# Substitutions in a minibinder against a D-cysteine desulfhydrase family protein

The target is a D-cysteine desulfhydrase family protein from Bacillota.

Target sequence: MKLENLKKIETGMYKTPIHKLENLSKKYGINIYIKRDDMTGYACGGNKLRKLDYLLKDALDHDCTVLLTYGGPQTNHGRLTAAVAARFGLKCGIIMDGPAPEKATGNLILDKMMGADLFFMDDTSFRNQPSEVRKSKYKELVKKTTDEVVSMYEKQNEKVYLIPIGGSSPVGTAGYVTTAGEIKDQLEEMNIKMDYVFTGFGSVGTYGGLYLGAKYFDAGFTPVGISVSHKDEEEMREKVELIEETNKFLGLDVNVSADDMWIEDGYVGISYNVPDPVTREYMYMMAREEAIILDPCYTGKVFRGMIEMIQKGLISKDKNVMLLHTGGIPGIFSEGHENAMQGELWGNKQVEFKL

Starting binder sequence: MFNIEKGLKRFFDEALERFRKRVEPGIEPKSVVVFSFEDDDGDDDIKQATLFYEVDGEIKFIGYELNVDKDKFVFLDEGTL

Predicted complex (target, then binder):
Amino acid sequence: MKLENLKKIETGMYKTPIHKLENLSKKYGINIYIKRDDMTGYACGGNKLRKLDYLLKDALDHDCTVLLTYGGPQTNHGRLTAAVAARFGLKCGIIMDGPAPEKATGNLILDKMMGADLFFMDDTSFRNQPSEVRKSKYKELVKKTTDEVVSMYEKQNEKVYLIPIGGSSPVGTAGYVTTAGEIKDQLEEMNIKMDYVFTGFGSVGTYGGLYLGAKYFDAGFTPVGISVSHKDEEEMREKVELIEETNKFLGLDVNVSADDMWIEDGYVGISYNVPDPVTREYMYMMAREEAIILDPCYTGKVFRGMIEMIQKGLISKDKNVMLLHTGGIPGIFSEGHENAMQGELWGNKQVEFKL
Amino acid sequence: MFNIEKGLKRFFDEALERFRKRVEPGIEPKSVVVFSFEDDDGDDDIKQATLFYEVDGEIKFIGYELNVDKDKFVFLDEGTL
């Protein structure tokens, strides 16, 4: 079995807690649990540490001294790569989409605090060109930037471990295959039959891992994926194909079928039906009822999706459900999100007392 | 009119152009929400905008999204509050 041959170093604090959300369970008349992968411990935690367990081991086995990766300015993957590098004595470089912002916010501050080198791919000279030209020039910019950054580190006598964009590789997905086994063991110890585990469906790394792992370990739960960005039919087919490829790569020999993947795309948008302000109302409810902080773009959408599916009767009240908290908290302090929350939370008159 | 962060301005300008083509001539947004976020695992940089406007006493909205890495601009949804 290929999964058993993958080596790792635990970069997070595992096993992460499973606990009941007592106030929300009462409120909605259904048993609601949470898996705390936000508590993977380091640098505000998050699900990407489980992927990095395998990538770090591979980097160290090849005597690499730098972890180099990619992301947008608010990448959680980049932040957690910086955290792993800092903890294990490696340098970290992050190649970022777009021109450098005028000020650092959210994850960018944390990246700098942990000593990561940030490299911005400034596309402003061709951003207004036709789509075909933009795509070609962007690909050229990515290659040029990567080659120059690698060369810079090599001139410093460093050996670069390049982490490809997305981390949705079969290796990264192994982190959530094994997490399904961790969940099964915890539920058995707690004597709980879990029916549904809710997670975001943005890449296949988290959802795909839980899907494969629930089958492989006979964990008894069905993962439910909540899409957090738009995906067309071709993109969905590619994600399903990647799950099938991951099944083969890891030697799991489970039956993969799109027909038994429960993925909901009704909670993607920022429209009246999905995010801002409605998703932030759900985020605030979780904070006020359970003192757990979600983010409005990912975990907030997943939580909203779960609650609304319960209220619509898509989930029977006799079922046990669990939210996977994947982290993402630092991104709420990015300028756009902070400004929106500022208006909602600080727009009311503050109560002051004076002499 | 709207104070848009530098990295979001070109996305917002395109969203506004599409808004103006979609709604009745002369109608402008009353307020907007524009932001960016990571689509899990660092796969993609996503930008989203919701433009709110008023017609005949009703508040309506239109939402747009850009996937930066795929250079894919889409209409998300519209509705009435």

All structures and binding outcomes here are computed predictions, not laboratory measurements.

## Design 1

With Val33Ile, Phe37Tyr and Asp71Gly, the binder's predicted affinity sinks far below that of the starting design. Originally, Val33 has no steady partner, Phe37 rests against target Cys297, and Asp71 forms a hydrogen bond with target Ser131 and a salt bridge with target Arg134. Glycine can make neither bond, but the variant cannot be placed reliably, and no one substitution can be blamed. None is kept.

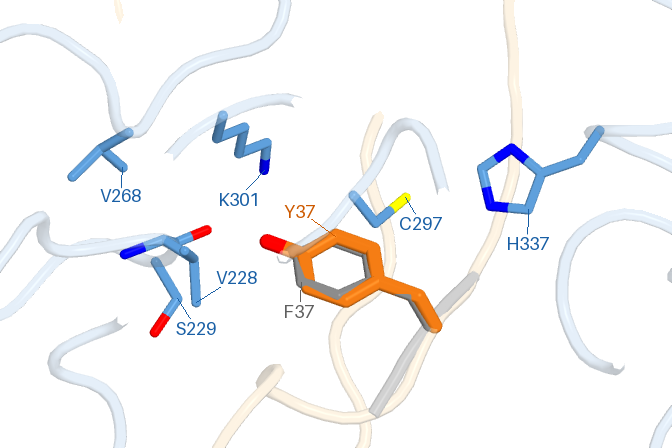
Phe37Tyr laid onto the earlier pose, with the old side chain gray, the new one orange, and target residues including Cys297 and His337 blue. Only one of the repeated predictions is pictured each time, with dashes for its possible hydrogen bonds; some don't hold up in repeat predictions, and the text doesn't count them.

## Design 2

When Glu38Gln, Asp43His and Gln48Leu are applied, binding is expected to weaken sharply. In the starting binder, Glu38 pairs with target Lys48, Asp43 hydrogen-bonds to target Ser168, and Gln48 only grazes the surface. Removing two negative charges may be the cost, though no dependable complex emerges to show it.

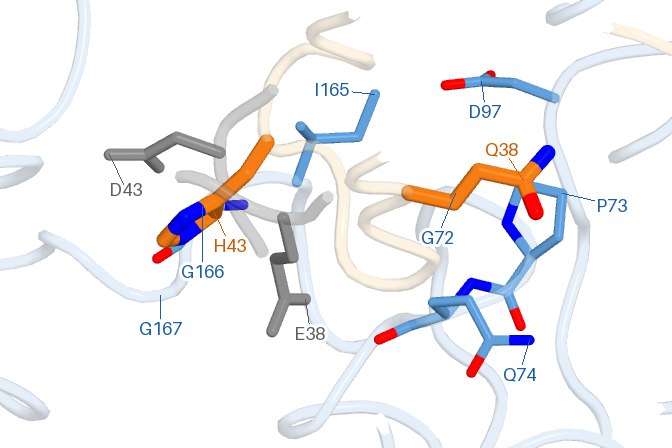
Glu38Gln and Asp43His laid onto the earlier pose, near target Gly72, Gln74 and Gly166.

## Design 3

With Asp40Thr, predicted binding comes out far weaker than for the starting design. Binder Asp40 sits in a loop and hydrogen-bonds to target Asn47, Thr206 and Tyr298. Threonine's contacts are uncertain, but a neutral, branched side chain probably cannot serve the same partners as a carboxylate.

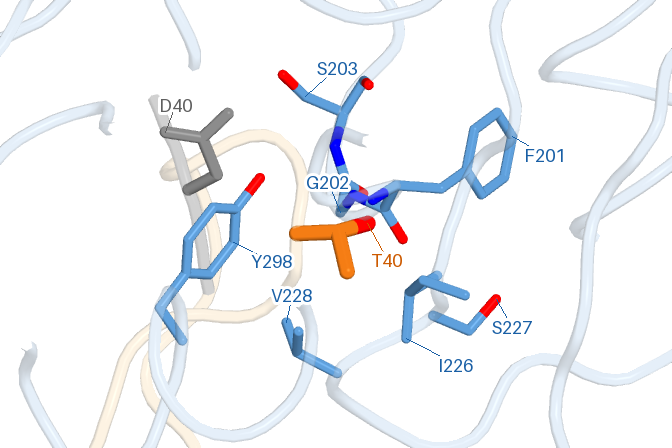
Asp40Thr laid onto the earlier pose, near target Gly202, Ser203 and Tyr298.

## Design 4

The Lys72Asn mutant is expected to bind far less avidly than the starting design, and its position on the target is unresolved. Lys72, on the binder's fourth strand, forms salt bridges with target Asp232 and Glu235. Asparagine likely lacks both the reach and the charge that this acidic patch calls for.

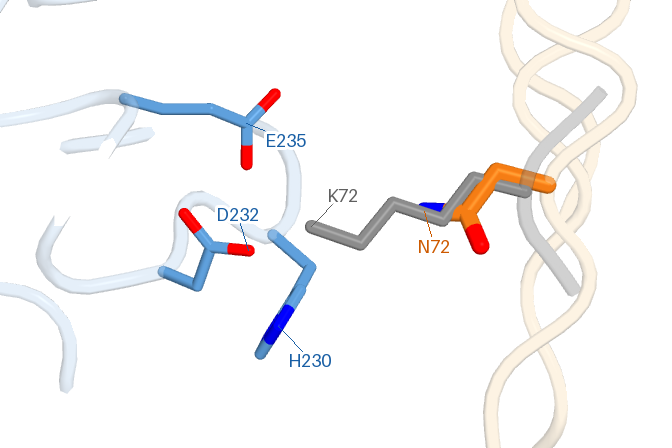
Lys72Asn laid onto the earlier pose, near target Asp232 and Glu235.

## Design 5

The computed affinity of the Lys70Tyr, Leu76Phe and Asp77Glu variant falls far below the starting design's. Beforehand, binder Lys70 pairs with target Glu235, Leu76 brushes target His230, and Asp77 hydrogen-bonds to target Ser271. Lost charge or added bulk could be responsible, but there is no trustworthy structure to tell them apart.

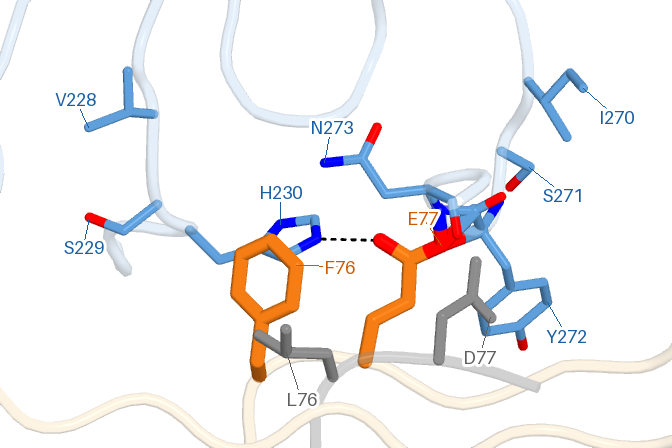
Asp77Glu and Leu76Phe, with target His230, Ile270 and Ser271.

## Design 6

When Phe37Ile is applied, the modelled hold on the target weakens greatly, leaving no clear binding arrangement. Phe37, on the binder's first strand, lies against target Cys297. Isoleucine is also hydrophobic, so the size and flat shape of the ring may be what matters.

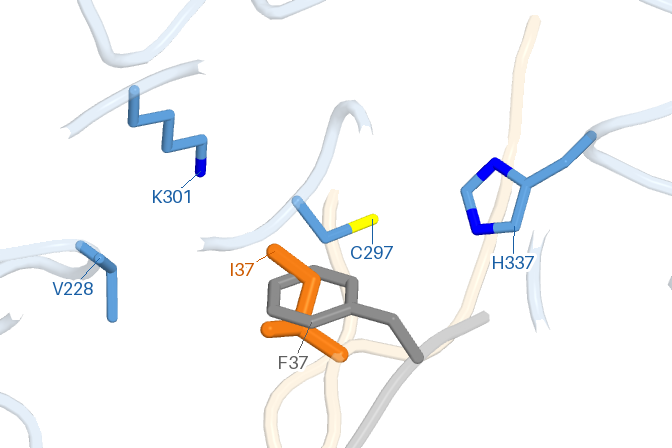
Phe37Ile, with target Val228, Cys297, Lys301 and His337.

## Design 7

With Gln48Phe, computed binding is far weaker than for the starting design. Gln48, on the binder's second strand, only skims target Val228, Val268 and Lys301, and the variant cannot be positioned with confidence. Such light contacts do not explain the loss, though the ring may not fit.

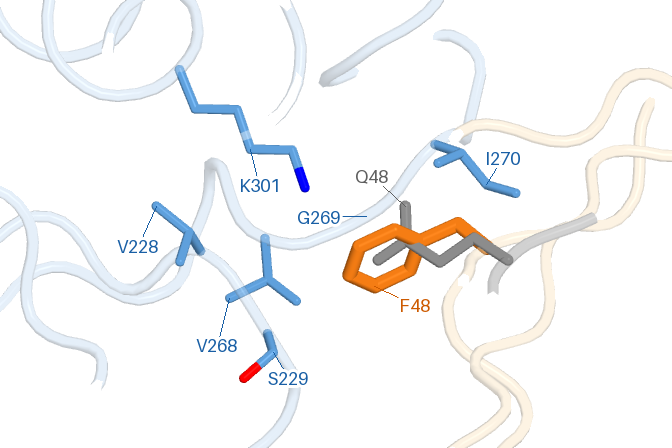
Gln48Phe laid onto the earlier pose, near target Val228, Val268 and Lys301.

## Design 8

The Glu65Asp mutant is predicted to bind much less avidly than the starting design. Glu65, on the binder's third strand, leans on target Ser229 and His230 and hydrogen-bonds to the latter's backbone. Aspartate's placement is uncertain, but it keeps the charge and is one carbon shorter, which suggests that reach matters here.

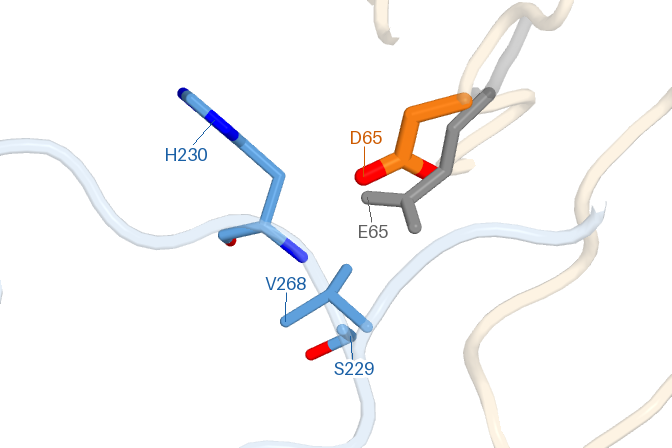
Glu65Asp laid onto the earlier pose, near target Ser229 and His230.

## Design 9

The Asp41Ser variant's predicted affinity drops far below the starting design's, and no reliable complex results. Binder loop residue Asp41 touches target Lys48 and hydrogen-bonds to target Ser203. Serine can form hydrogen bonds too, but a negative charge probably suits the nearby lysine better.

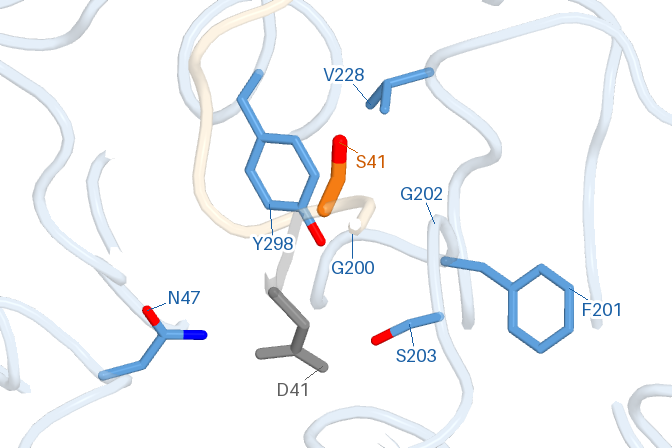
Asp41Ser laid onto the earlier pose, near target Asn47, Gly202 and Ser203.

## Design 10

When Arg10Asp, Glu38Asp and Lys70Asp are applied, binding is expected to weaken severely. Originally, binder Arg10 hydrogen-bonds to target Asn128, while Glu38 and Lys70 form salt bridges with target Lys48 and Glu235, respectively. Reversing the charge at position 70 could cause repulsion, but the new contacts are unknown and the three effects cannot be separated. The starting design remains the best design so far.

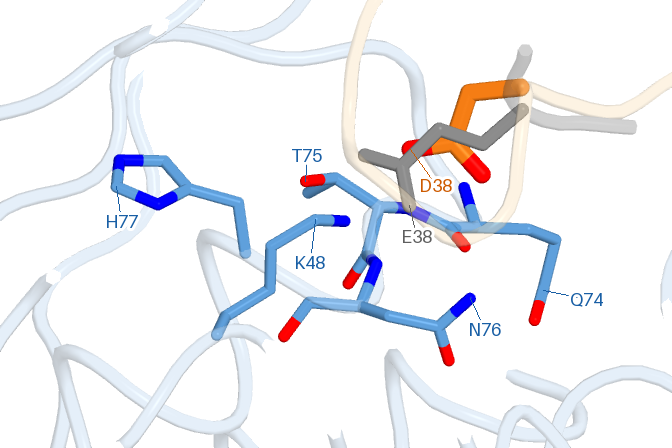
Glu38Asp laid onto the earlier pose, near target Lys48, Thr75 and Asn76.

## Design 11

With Val33Glu, predicted binding comes out stronger than for the starting design. Valine at this first-strand position has no steady contact, whereas glutamate forms a salt bridge with target Arg280. That attraction seems to outweigh the closeness of target Asp276, which is also negative.

Elsewhere, binder Phe52 gains contact with target Pro277 and Phe35 loses contact with target Cys297, among other shifts. Glu33 is carried forward.

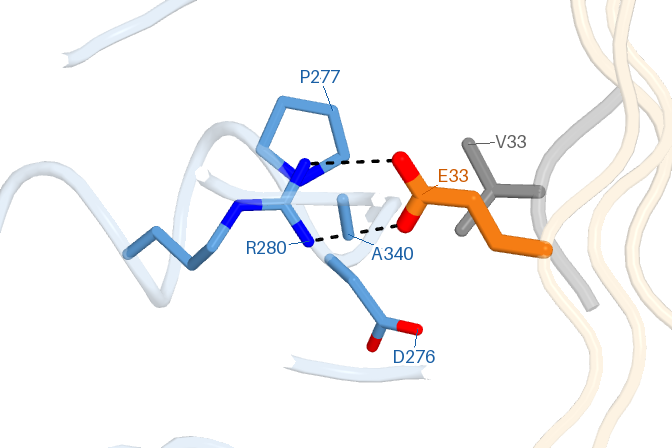
Val33Glu, with target Asp276, Pro277 and Arg280.

## Design 12

The Arg10Phe mutant is expected to bind more avidly than the best design so far, design 11. There, Arg10 on the binder's helix presses against target Arg127 and Arg134, its positive charge close to that of Arg134. Phenylalanine keeps the contact with Arg127 and carries no charge, so the gain plausibly comes from relieved repulsion. Binder Asp41 also regains its hydrogen bond to target Ser203. Phe10 is kept alongside Glu33.

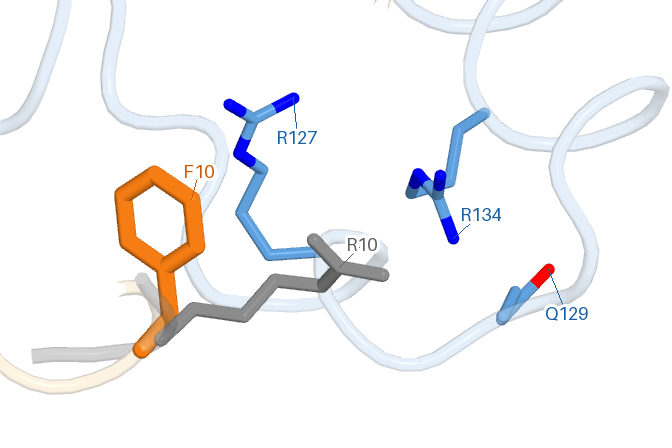
Arg10Phe, with target Arg127, Gln129 and Arg134.

## Design 13

The Asp71Pro variant's modelled affinity sinks far below that of design 12, with no dependable fit to the target. Binder Asp71 engages target Ser131, Arg134 and Lys135. Proline gives up the hydrogen bond and salt bridge, and may also distort the fourth strand. Design 1 lost this carboxylate too, which is consistent with its being important. Asp71 stays.

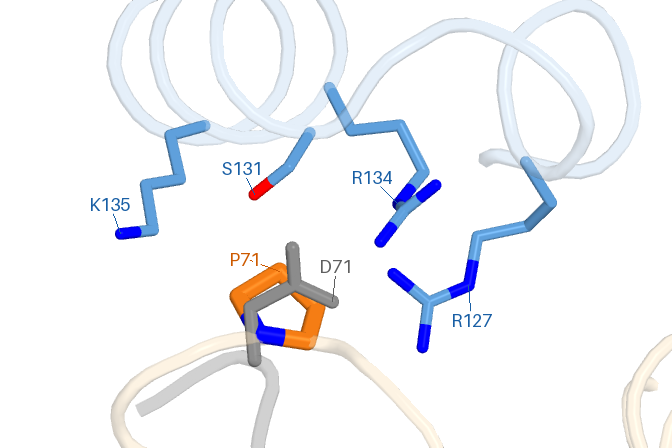
Asp71Pro laid onto the earlier pose, near target Ser131, Arg134 and Lys135.

## Design 14

When Phe52Leu is applied, binding is predicted to weaken relative to design 12. Phe52, on the binder's second strand, lies against target Pro275 and Pro277, while leucine only grazes Pro277. Aromatic rings stack well on prolines, and new contacts elsewhere, such as a salt bridge from binder Lys6 to target Glu102, apparently do not compensate. Phe52 stays.

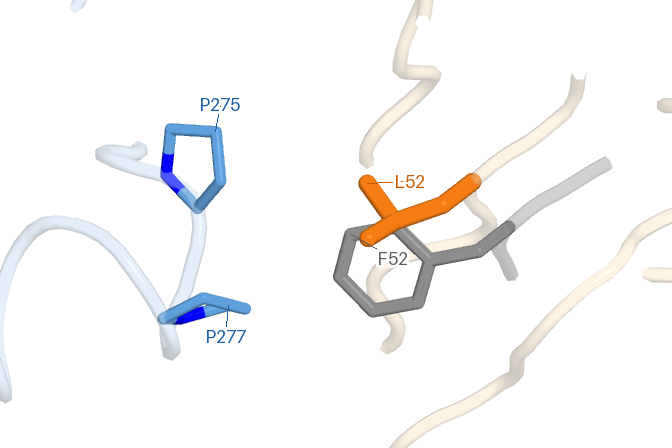
Phe52Leu, with target Pro275 and Pro277.

## Design 15

With Glu38Asp, Asp45Ile and Asp69Ile, computed binding comes out stronger than for design 12. Binder Asp45 and Asp69 both sit near the like charge of target Asp97. Their replacements are neutral: Ile45, on the second strand, settles against target Gly71, Gly72 and Asp97, and Ile69, in a loop, meets target Ile165. Binder Asp38 keeps glutamate's hydrogen bond to target Thr75 and adds one to the backbone of target Gly72.

Trading repulsion for close packing is a likely explanation, though no substitution can be credited alone. Glu38Asp also appears in design 10, so a group's result need not reflect each member. All three are carried forward.

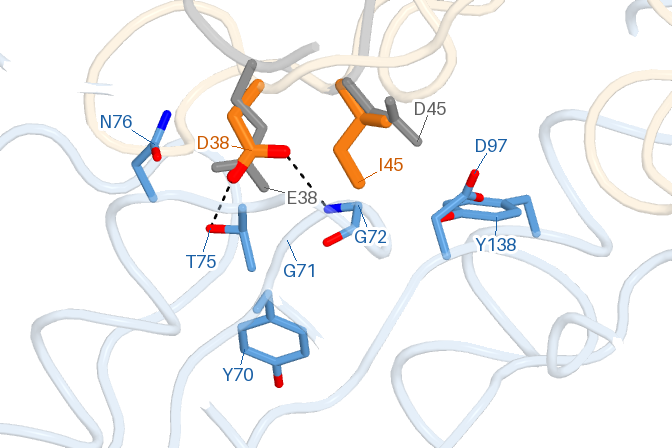
Glu38Asp and Asp45Ile, with target Gly71, Gly72, Thr75 and Asp97.

## Design 16

The Lys72Ala mutant is expected to bind less avidly than the best design so far, design 15. Alanine loses the salt bridges to target Asp232 and Glu235 and finds no steady partner, while binder Asp44 now lies near the like charge of Glu235. As with Lys72Asn, the missing positive charge is the probable cause. Lys72 stays.

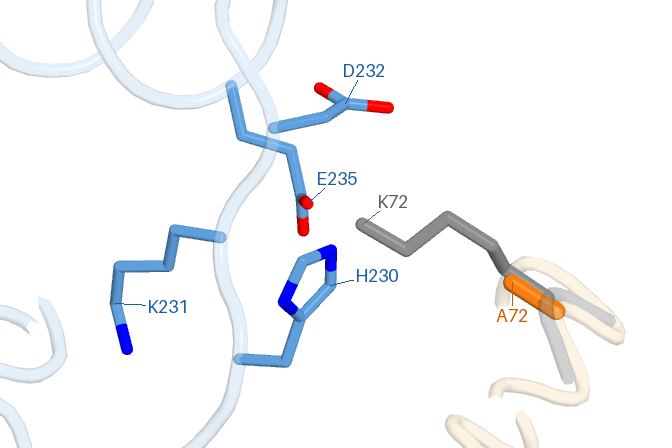
Lys72Ala, with target His230, Asp232 and Glu235.

## The final design

Design 15 is the best overall, with predicted binding far stronger than at the start. It carries Arg10Phe, Val33Glu, Glu38Asp, Asp45Ile and Asp69Ile.

Final binder sequence: MFNIEKGLKFFFDEALERFRKRVEPGIEPKSVEVFSFDDDDGDDIIKQATLFYEVDGEIKFIGYELNVIKDKFVFLDEGTL

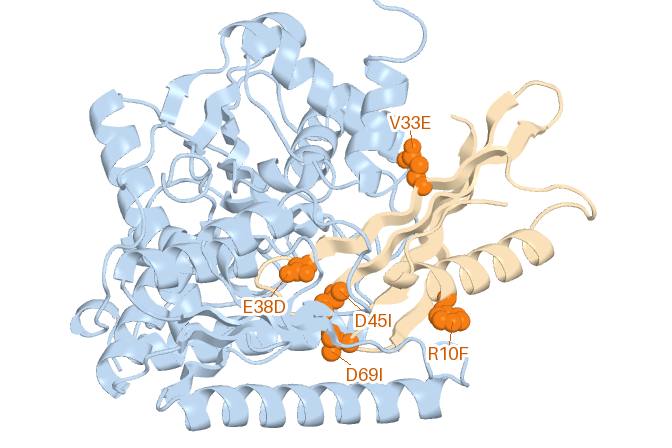
The whole final complex, with the target pale blue, the binder pale orange, and side chains that differ from the start as orange spheres.

## What this target wants from a binder

The predictions favor an acidic binder loop, with Asp40 and Asp41 pairing with target Lys48 in the final complex and Asp43 bonding to target Ser168. Around it, they favor charges matched to each patch: Glu33 for target Arg280, Asp71 for target Arg127 and Arg134, and Lys72, perhaps with Lys70, for the acidic patch around target Glu235. Binder Glu65 appears to need its full length to reach target His230.

Phenylalanine is favored at binder positions 10, 37 and 52, against target Arg127, Cys297 and the Pro275/Pro277 pair, respectively. Isoleucines at 45 and 69 and aspartate at 38 are supported only as a group.

The predictions argue against neutralizing binder Asp40, Asp41, Asp71 or Lys72, swapping the rings at 37 and 52 for aliphatic side chains, or putting a bulky ring at 48. They also suggest avoiding like charges beside target Asp97 and Arg134, where nonpolar side chains fare better.